# Substitutions in a nanobody against a Bacteroidota response regulator

The target, a response regulator from Bacteroidota or one domain of it: MKKIAVLDDDLVVLEILEVALGNLYEVKLFDHPNKLISYLDNELPDLIVMDYLLHEKNGDLISKQIKENPVTNHIPIIMFSASILKPEIIENSKCDAYIAKPFDLAELENTIAHHLQNHS

The starting binder, a 120-residue nanobody: EVQLVESGGGLVQAGGSLRLSCAASGFTFIIVWATWYRQAPGKEREWVAAIMSSGRTGYADSVKGRFTISRDNSKNTVYLQMNSLKPEDTAVYYCNVLVRDEDGNYGAYWGQGTQVTVSS

Modelled complex:
Amino acid sequence: MKKIAVLDDDLVVLEILEVALGNLYEVKLFDHPNKLISYLDNELPDLIVMDYLLHEKNGDLISKQIKENPVTNHIPIIMFSASILKPEIIENSKCDAYIAKPFDLAELENTIAHHLQNHS
Amino acid sequence: EVQLVESGGGLVQAGGSLRLSCAASGFTFIIVWATWYRQAPGKEREWVAAIMSSGRTGYADSVKGRFTISRDNSKNTVYLQMNSLKPEDTAVYYCNVLVRDEDGNYGAYWGQGTQVTVSS
Repeated sequence: MKKIAVLDDDLVVLEILEVALGNLYEVKLFDHPNKLISYLDNELPDLIVMDYLLHEKNGDLISKQIKENPVTNHIPIIMFSASILKPEIIENSKCDAYIAKPFDLAELENTIAHHLQNHS
Repeated sequence: EVQLVESGGGLVQAGGSLRLSCAASGFTFIIVWATWYRQAPGKEREWVAAIMSSGRTGYADSVKGRFTISRDNSKNTVYLQMNSLKPEDTAVYYCNVLVRDEDGNYGAYWGQGTQVTVSS
């Protein structure tokens, strides 16, 4: 069963995603970047879904660092944002996909499946 | 703010060894992740080795078994031990670090590079 790590400081979003994805995937929830980073030190998920606007707005830096670290750079990253992001921010994050909030769960599920298929 | 200084480069005959150091100084911070990269003239920068805060490591196939990355957190220093050097290892070597400060904020920093030249 593929593992999906979800990082979002909105507990409602985390609960929605756990319910929506939990039947298909092993879902790991994180409400703070430090917890995701500690998890990655020890385990590697098959895909990460993360919110751009996290505590102190570090989401694009964290995404970029995961993609630049050779231990973790194979992991696909889907980024969320409620804000329209400038193309430079999206490019600098090196994420594999970007989904605006509010999001369509079917679109998210399809995006996850697509990137897990490409990264097997 | 945070300053990274690479050292230990130089000219060495094929089959020889070098130990690179990347010393970090500045405000109080913790090195979370560290990665050595290299760039040969006319080539794109490529990763070489990485070390996580847990001690987990990763290596590029071209250097596995010959290079060892390590860290000394008491000195805020990351090392790259390079053994059995080949002319193909000739490049400028850079360290990149992800740090977390005392407030929990992340930053990423590059050193200025140290030249390694391996003669046949």

The site on the target comprised a helical surface, including N34, I37, D41 and Q65, and a loop carrying N69, P70 and V71. Binder W33, in CDR1, lay against target I37, L40, Q65, I66 and N69 and hydrogen-bonded to D41. CDR2 faced target D41, N42 and the loop, while CDR3 reached N34, I37, I62 and Q65. Numbering is sequential along each chain and follows no antibody scheme.

All structures and binding outcomes here were computed, and none was measured. Each step modified the running best, initially the starting binder.

## Step 1: G58K

With G58K applied, predicted binding was enhanced. This CDR2 glycine had only grazed target V71. Lysine lay against P70 and V71 and hydrogen-bonded to the P70 backbone, although binder R56 lost its V71 contact. A long hydrocarbon stem with a polar tip probably suited a loop offering both nonpolar surface and a backbone carbonyl. G58K was carried forward.

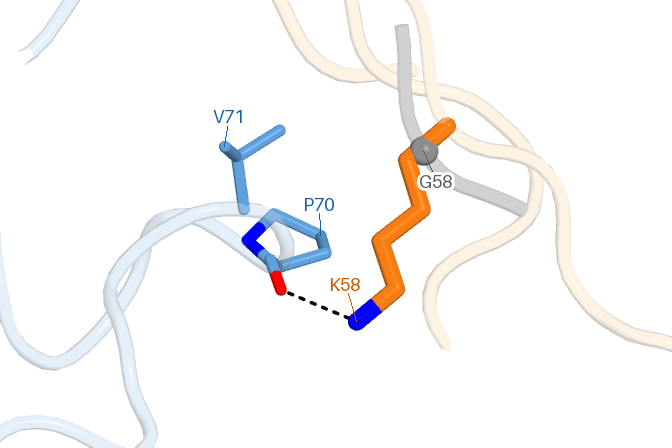
G58K beside target P70 and V71, with the old residue in gray, the new in orange and the target's residues in blue. These views use one predicted model apiece and draw its polar contacts as dashes; the discussion ignores those that don't recur across predictions.

## Step 2: R100I

The binder with R100I was predicted to be comparable to the running best. Arginine and isoleucine alike merely brushed target N34, suggesting that this CDR3 side chain contributed little directly. R100 stayed.

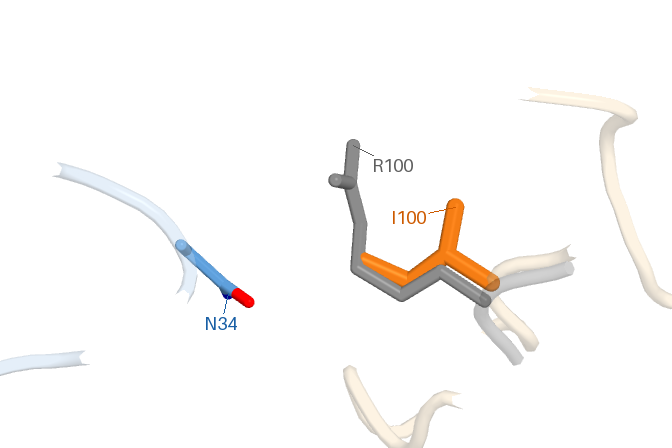
R100I near target N34.

## Step 3: T35F, S53L and R100L

The binder was changed by T35F, S53L and R100L, and a large predicted impairment followed. In CDR1, F35 added target N69 to threonine's P70 contact, but binder A50 lost touch with P70. In CDR2, L53 bonded to target D41 through its backbone, having no hydroxyl to offer, while L100 remained peripheral. Crowding near P70 was one possible cause, but the effects could not be separated. None was kept.

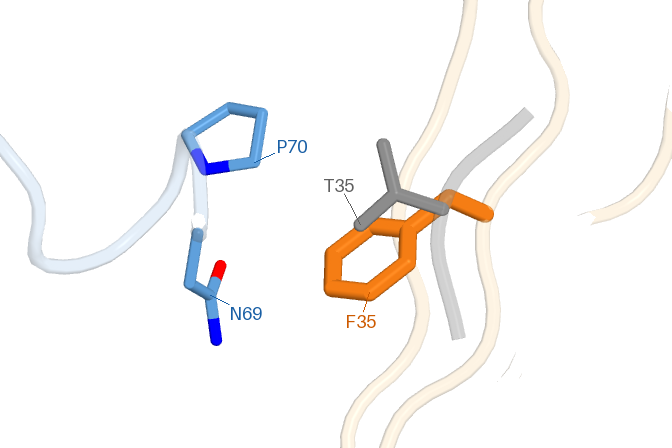
T35F beside target N69 and P70.

## Step 4: L98F

The outcome of L98F was a predicted gain in binding. This CDR3 leucine had rested against target Q65, and phenylalanine reached I37 as well. Its larger nonpolar ring probably covered the helical surface better, outweighing some lost packing between binder Y106 and target N34. L98F joined the running best.

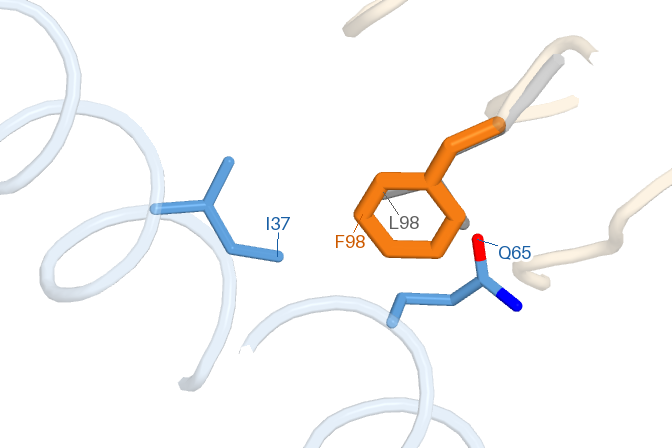
L98F with target I37 and Q65.

## Step 5: E102S

Once E102S was introduced, the modelled interaction persisted essentially unaltered. Neither residue made a lasting target contact from this CDR3 position, so removing the charge apparently mattered little. E102 stayed.

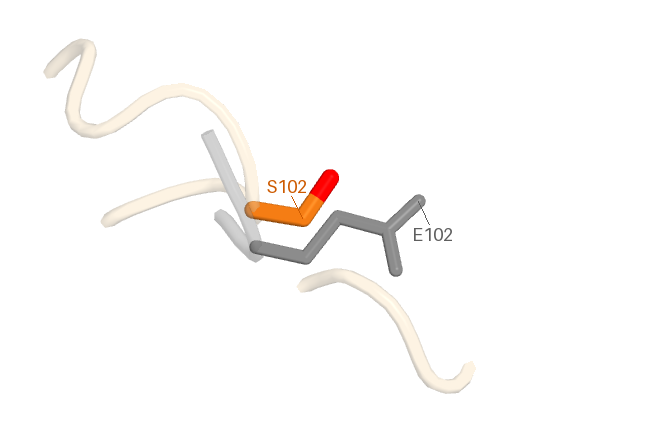
E102S, with no target residue close enough to draw.

## Step 6: S54D

With S54D applied, predicted binding was reduced. The CDR2 serine had touched target D41 and hydrogen-bonded to its backbone. Aspartate lost that bond and brought a negative charge close to D41, making repulsion the likely cause. Binder R56 also shifted its hydrogen bond from the target's N42 backbone to that of D41. The substitution was dropped.

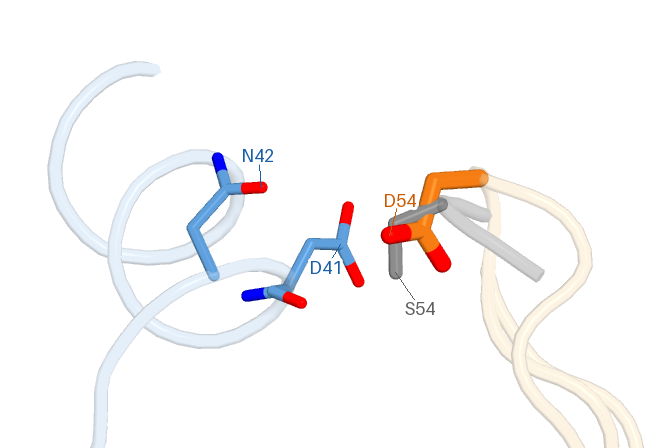
S54D beside target D41 and N42.

## Step 7: S54Q

The binder with S54Q was predicted to match the running best. Glutamine also gave up serine's hydrogen bond, but lay against target D41 without a charge. Binder R56 and Y106 gained contacts with target L44 and P33, respectively. This suggested that aspartate's charge had mattered more than the missing bond. The running best was unchanged.

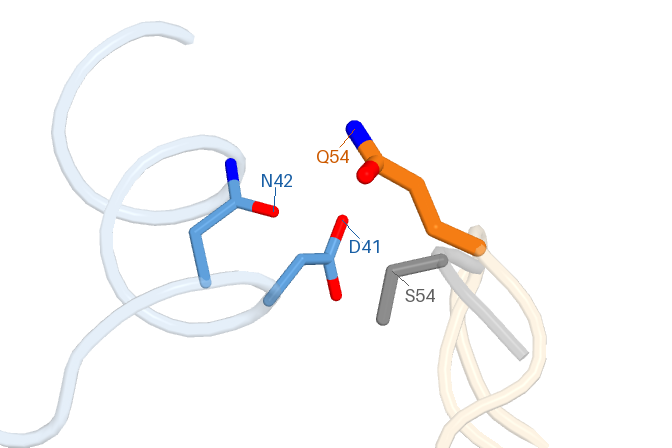
S54Q beside target D41 and N42.

## Step 8: F98Y, N105R and Y106K

The binder was changed by F98Y, N105R and Y106K, all in CDR3, and the predicted impairment was severe. The variant could not be placed reliably on the target, so its contacts were unknown. Previously, F98 had covered target I37 and Q65, Y106 had covered I37 and I62 while bonding to N34, and N105 had no stable contact. More polar residues may have suited that partly nonpolar surface poorly, but no single substitution could be blamed. All were discarded.

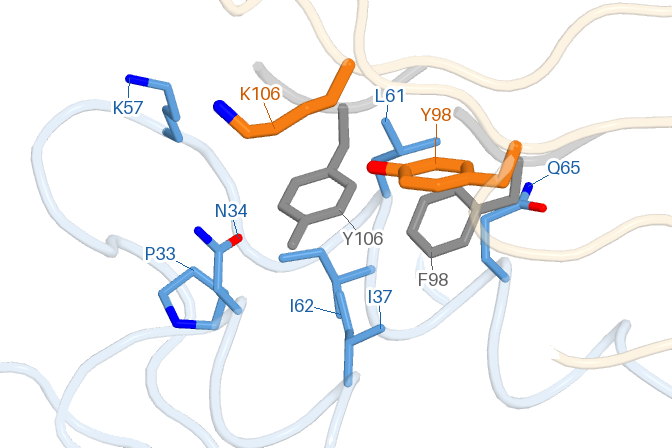
Y106K and F98Y laid onto the earlier design's pose, near target N34, I37, I62 and Q65.

## Step 9: S53G, S54Q and R100G

The outcome of S53G, S54Q and R100G together was a gain in predicted binding. G53 lost serine's side-chain hydrogen bond to target D41 but kept the backbone one, Q54 rested against D41, and G100 made no lasting contact. Elsewhere in CDR3, the backbones of D101 and E102 now bonded to target N34, and Y106 reached P33. Glycine's flexibility may have let the loops settle closer, although neither glycine was tested alone. All three were carried forward.

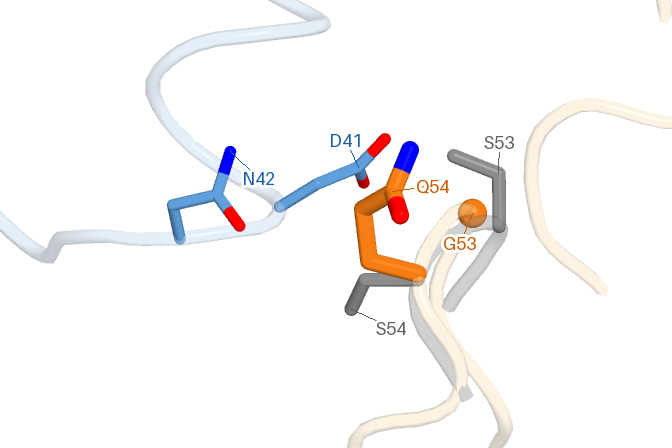
S54Q and S53G beside target D41 and N42.

## Step 10: T35R, G53T and A108L

Once T35R, G53T and A108L were introduced, the modelled interaction weakened sharply. R35 traded threonine's contact with target P70 for hydrogen bonds to Q65 and the E68 backbone. T53 kept the backbone bond to target D41, and L108, in CDR3, pressed against Q65, which alanine had only skimmed. Binder R56 lost its bond to target N42, while M52 and Q54 gained contacts. The added bulk may have strained the fit, but the contacts gave no clear explanation. None was kept.

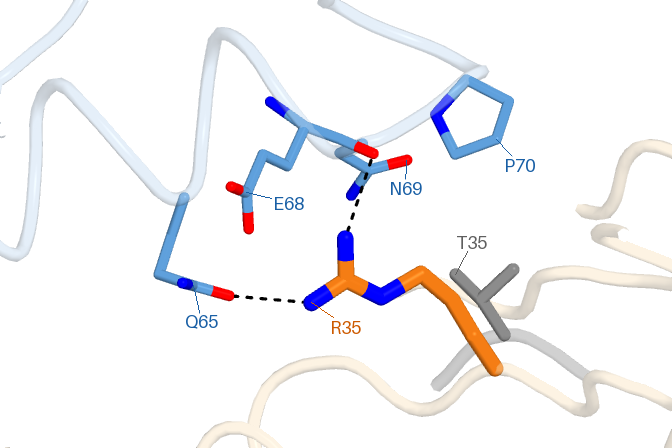
T35R among target Q65, E68, N69 and P70.

## Step 11: G104R, Y106M and G107N

With G104R, Y106M and G107N applied in CDR3, predicted binding was reduced. R104 met target H32 and N34 more fully than glycine had, and N107 stayed marginal to L61. M106 touched target N34 and I37 but lacked tyrosine's reach to P33 and I62 and its hydrogen bonds to N34. The bonds from binder D101 and E102 also vanished, as did W33's contact with target Q65. Losing tyrosine's ring and hydroxyl was a plausible cause, though not an isolated one. The set was dropped.

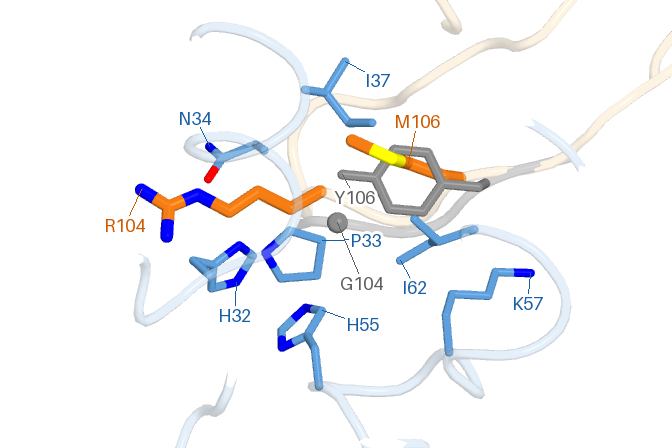
Y106M and G104R near target H32, P33, N34, I37 and I62.

## Step 12: R56T

The binder with R56T was predicted to be on a par with the running best. The CDR2 arginine had bonded to the target's N42 backbone, whereas threonine only grazed D41. That bond appeared dispensable. R56 stayed.

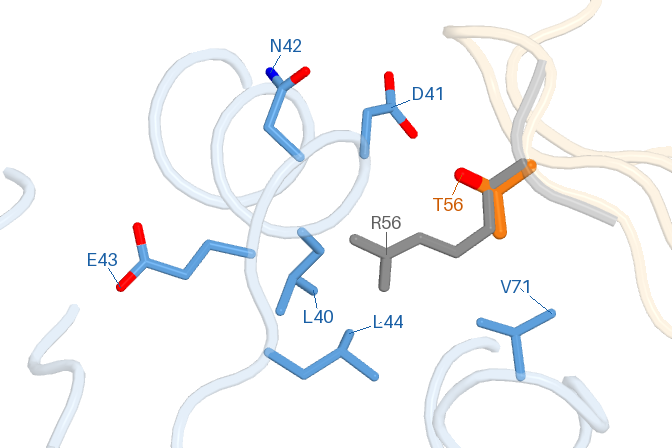
R56T near target D41, N42, L44 and V71.

## Step 13: V32Q, A50M and F98Y

The binder was changed by V32Q, A50M and F98Y, and predicted binding fell steeply. In CDR1, Q32 met target I37 more closely than valine and bonded to S38. In CDR2, M50 added target N69 to alanine's P70 contact. Y98 kept phenylalanine's partners, added L61 and I62, and bonded to N34. However, binder W33 lost target Q65, T35 lost P70 and R56 lost N42. The larger side chains may have displaced established contacts, so a busier interface was not necessarily a better one. None was retained.

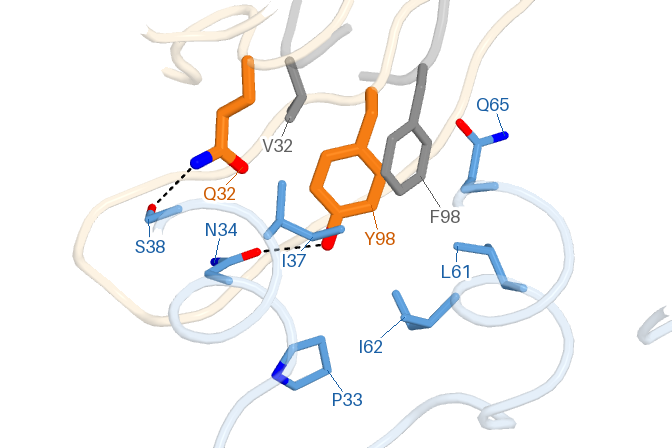
F98Y and V32Q near target N34, I37, S38, L61, I62 and Q65.

## Step 14: R56K

The outcome of R56K was no real change in predicted binding. Lysine exchanged arginine's bond to target N42 for contact with V71, and binder D101 lost its bond to N34. As with threonine, position 56 appeared tolerant. The running best kept R56.

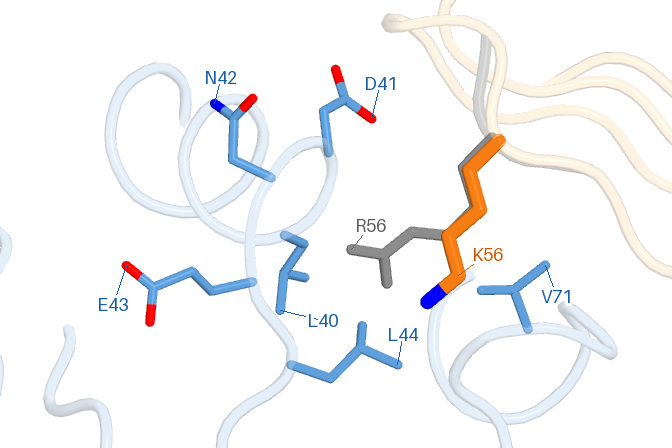
R56K near target D41, N42, L44 and V71.

## Step 15: G53R, D101E and G107A

Once G53R, D101E and G107A were introduced, the modelled interaction weakened. R53 kept the backbone bond to target D41 but formed no salt bridge, despite their opposite charges. E101 lost aspartate's backbone bond to target N34, and A107 stayed marginal to L61. Step 14 had tolerated losing that bond, so the contacts did not readily explain the decline. All were dropped.

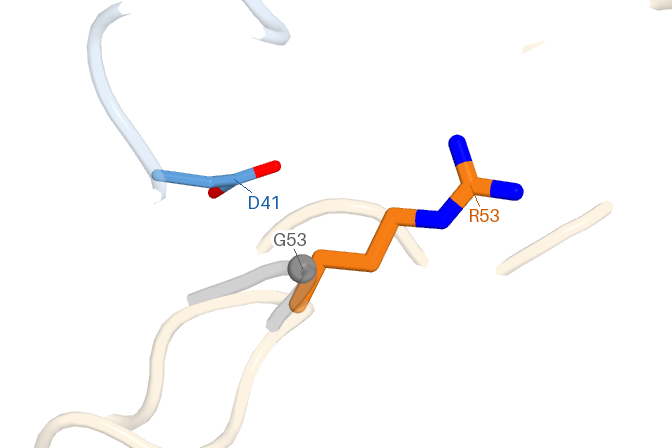
G53R beside target D41.

## Step 16: F98R

With F98R applied, predicted binding was greatly reduced. Arginine touched and hydrogen-bonded to target Q65 but abandoned I37. Binder D101 and E102 lost their bonds to target N34, and Y106 lost P33 while gaining packing against N34. The nonpolar ring had probably both covered I37 and steadied CDR3, roles a flexible, charged side chain could not fill. F98 stayed.

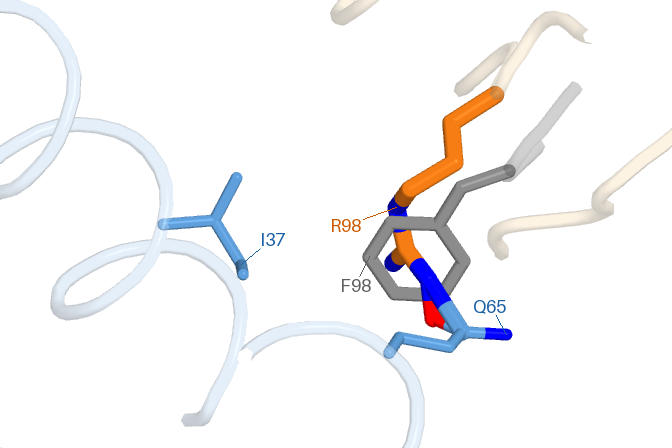
F98R with target I37 and Q65.

## Step 17: Q54S

The binder with Q54S was predicted to be comparable to the running best. Serine kept contact with target D41 and regained its bond to that residue's backbone. The two neutral residues again seemed interchangeable, suggesting that the gain in step 9 came from one or both glycines. Q54 stayed.

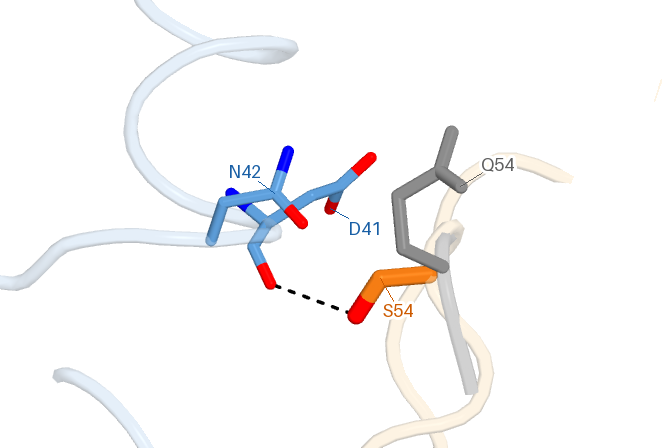
Q54S beside target D41 and N42.

## Step 18: M52I, K58M and G104H

The binder was changed by M52I, K58M and G104H, and a large predicted impairment followed. In CDR2, I52 still touched target V71, and M58 kept contact with P70 and V71 but lost lysine's hydrogen bond. H104 lay against target H32 and N34 and bonded to the latter. Meanwhile, binder W33 lost target I37 and N69, and Q54 lost D41. Disturbing the central tryptophan may have been costly, but which substitution did so was unclear. None was kept.

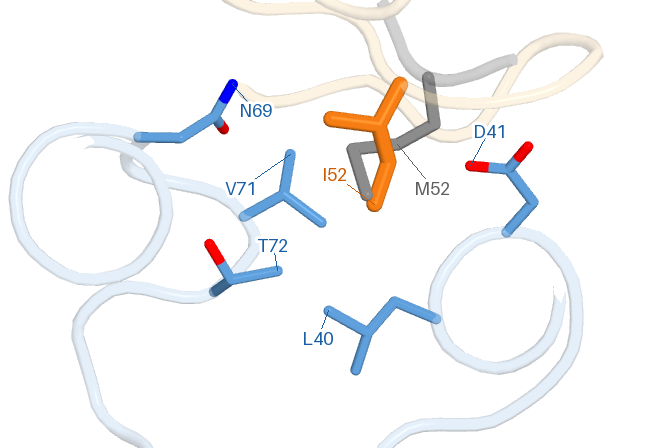
M52I near target L40, D41, N69, V71 and T72.

## What the target wants from a binder

The best design came from step 9 and carried S53G, S54Q, G58K, L98F and R100G. It was predicted to bind far better than the starting binder, with a confidently modelled interface.

Its sequence: EVQLVESGGGLVQAGGSLRLSCAASGFTFIIVWATWYRQAPGKEREWVAAIMGQGRTKYADSVKGRFTISRDNSKNTVYLQMNSLKPEDTAVYYCNVFVGDEDGNYGAYWGQGTQVTVSS

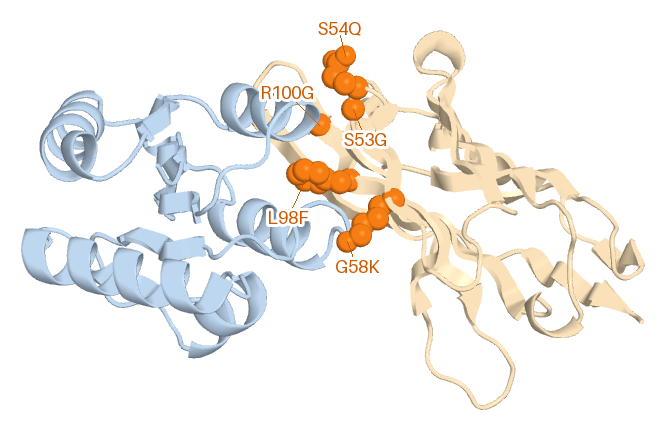
The final complex, with the target in pale blue, the binder in pale orange and side chains that differ from the start as orange spheres.

The predictions favored aromatic cover around target I37, supplied by binder W33, F98 and Y106. Phenylalanine at 98 had the clearest support, outperforming leucine and, by a wide margin, arginine. W33 was never varied and Y106 never alone, so their importance was inferred mainly from contacts.

At the target's P70 and V71, the predictions favored binder K58, which combined packing with a hydrogen bond to the backbone. Binder T35, W47, A50 and M52 completed that surface. Beside target D41, a neutral serine or glutamine suited position 54. Glycines at 53 and 100 were favored as a pair, accompanying CDR3 backbone bonds to target N34. Positions 56 and 102 tolerated the replacements tried.

The predictions argued against a negative charge beside target D41 and a positive one at binder position 98. More tentatively, since these came only in combinations, they disfavored bulk at 35, 50 and 53, tyrosine at 98 and replacing Y106.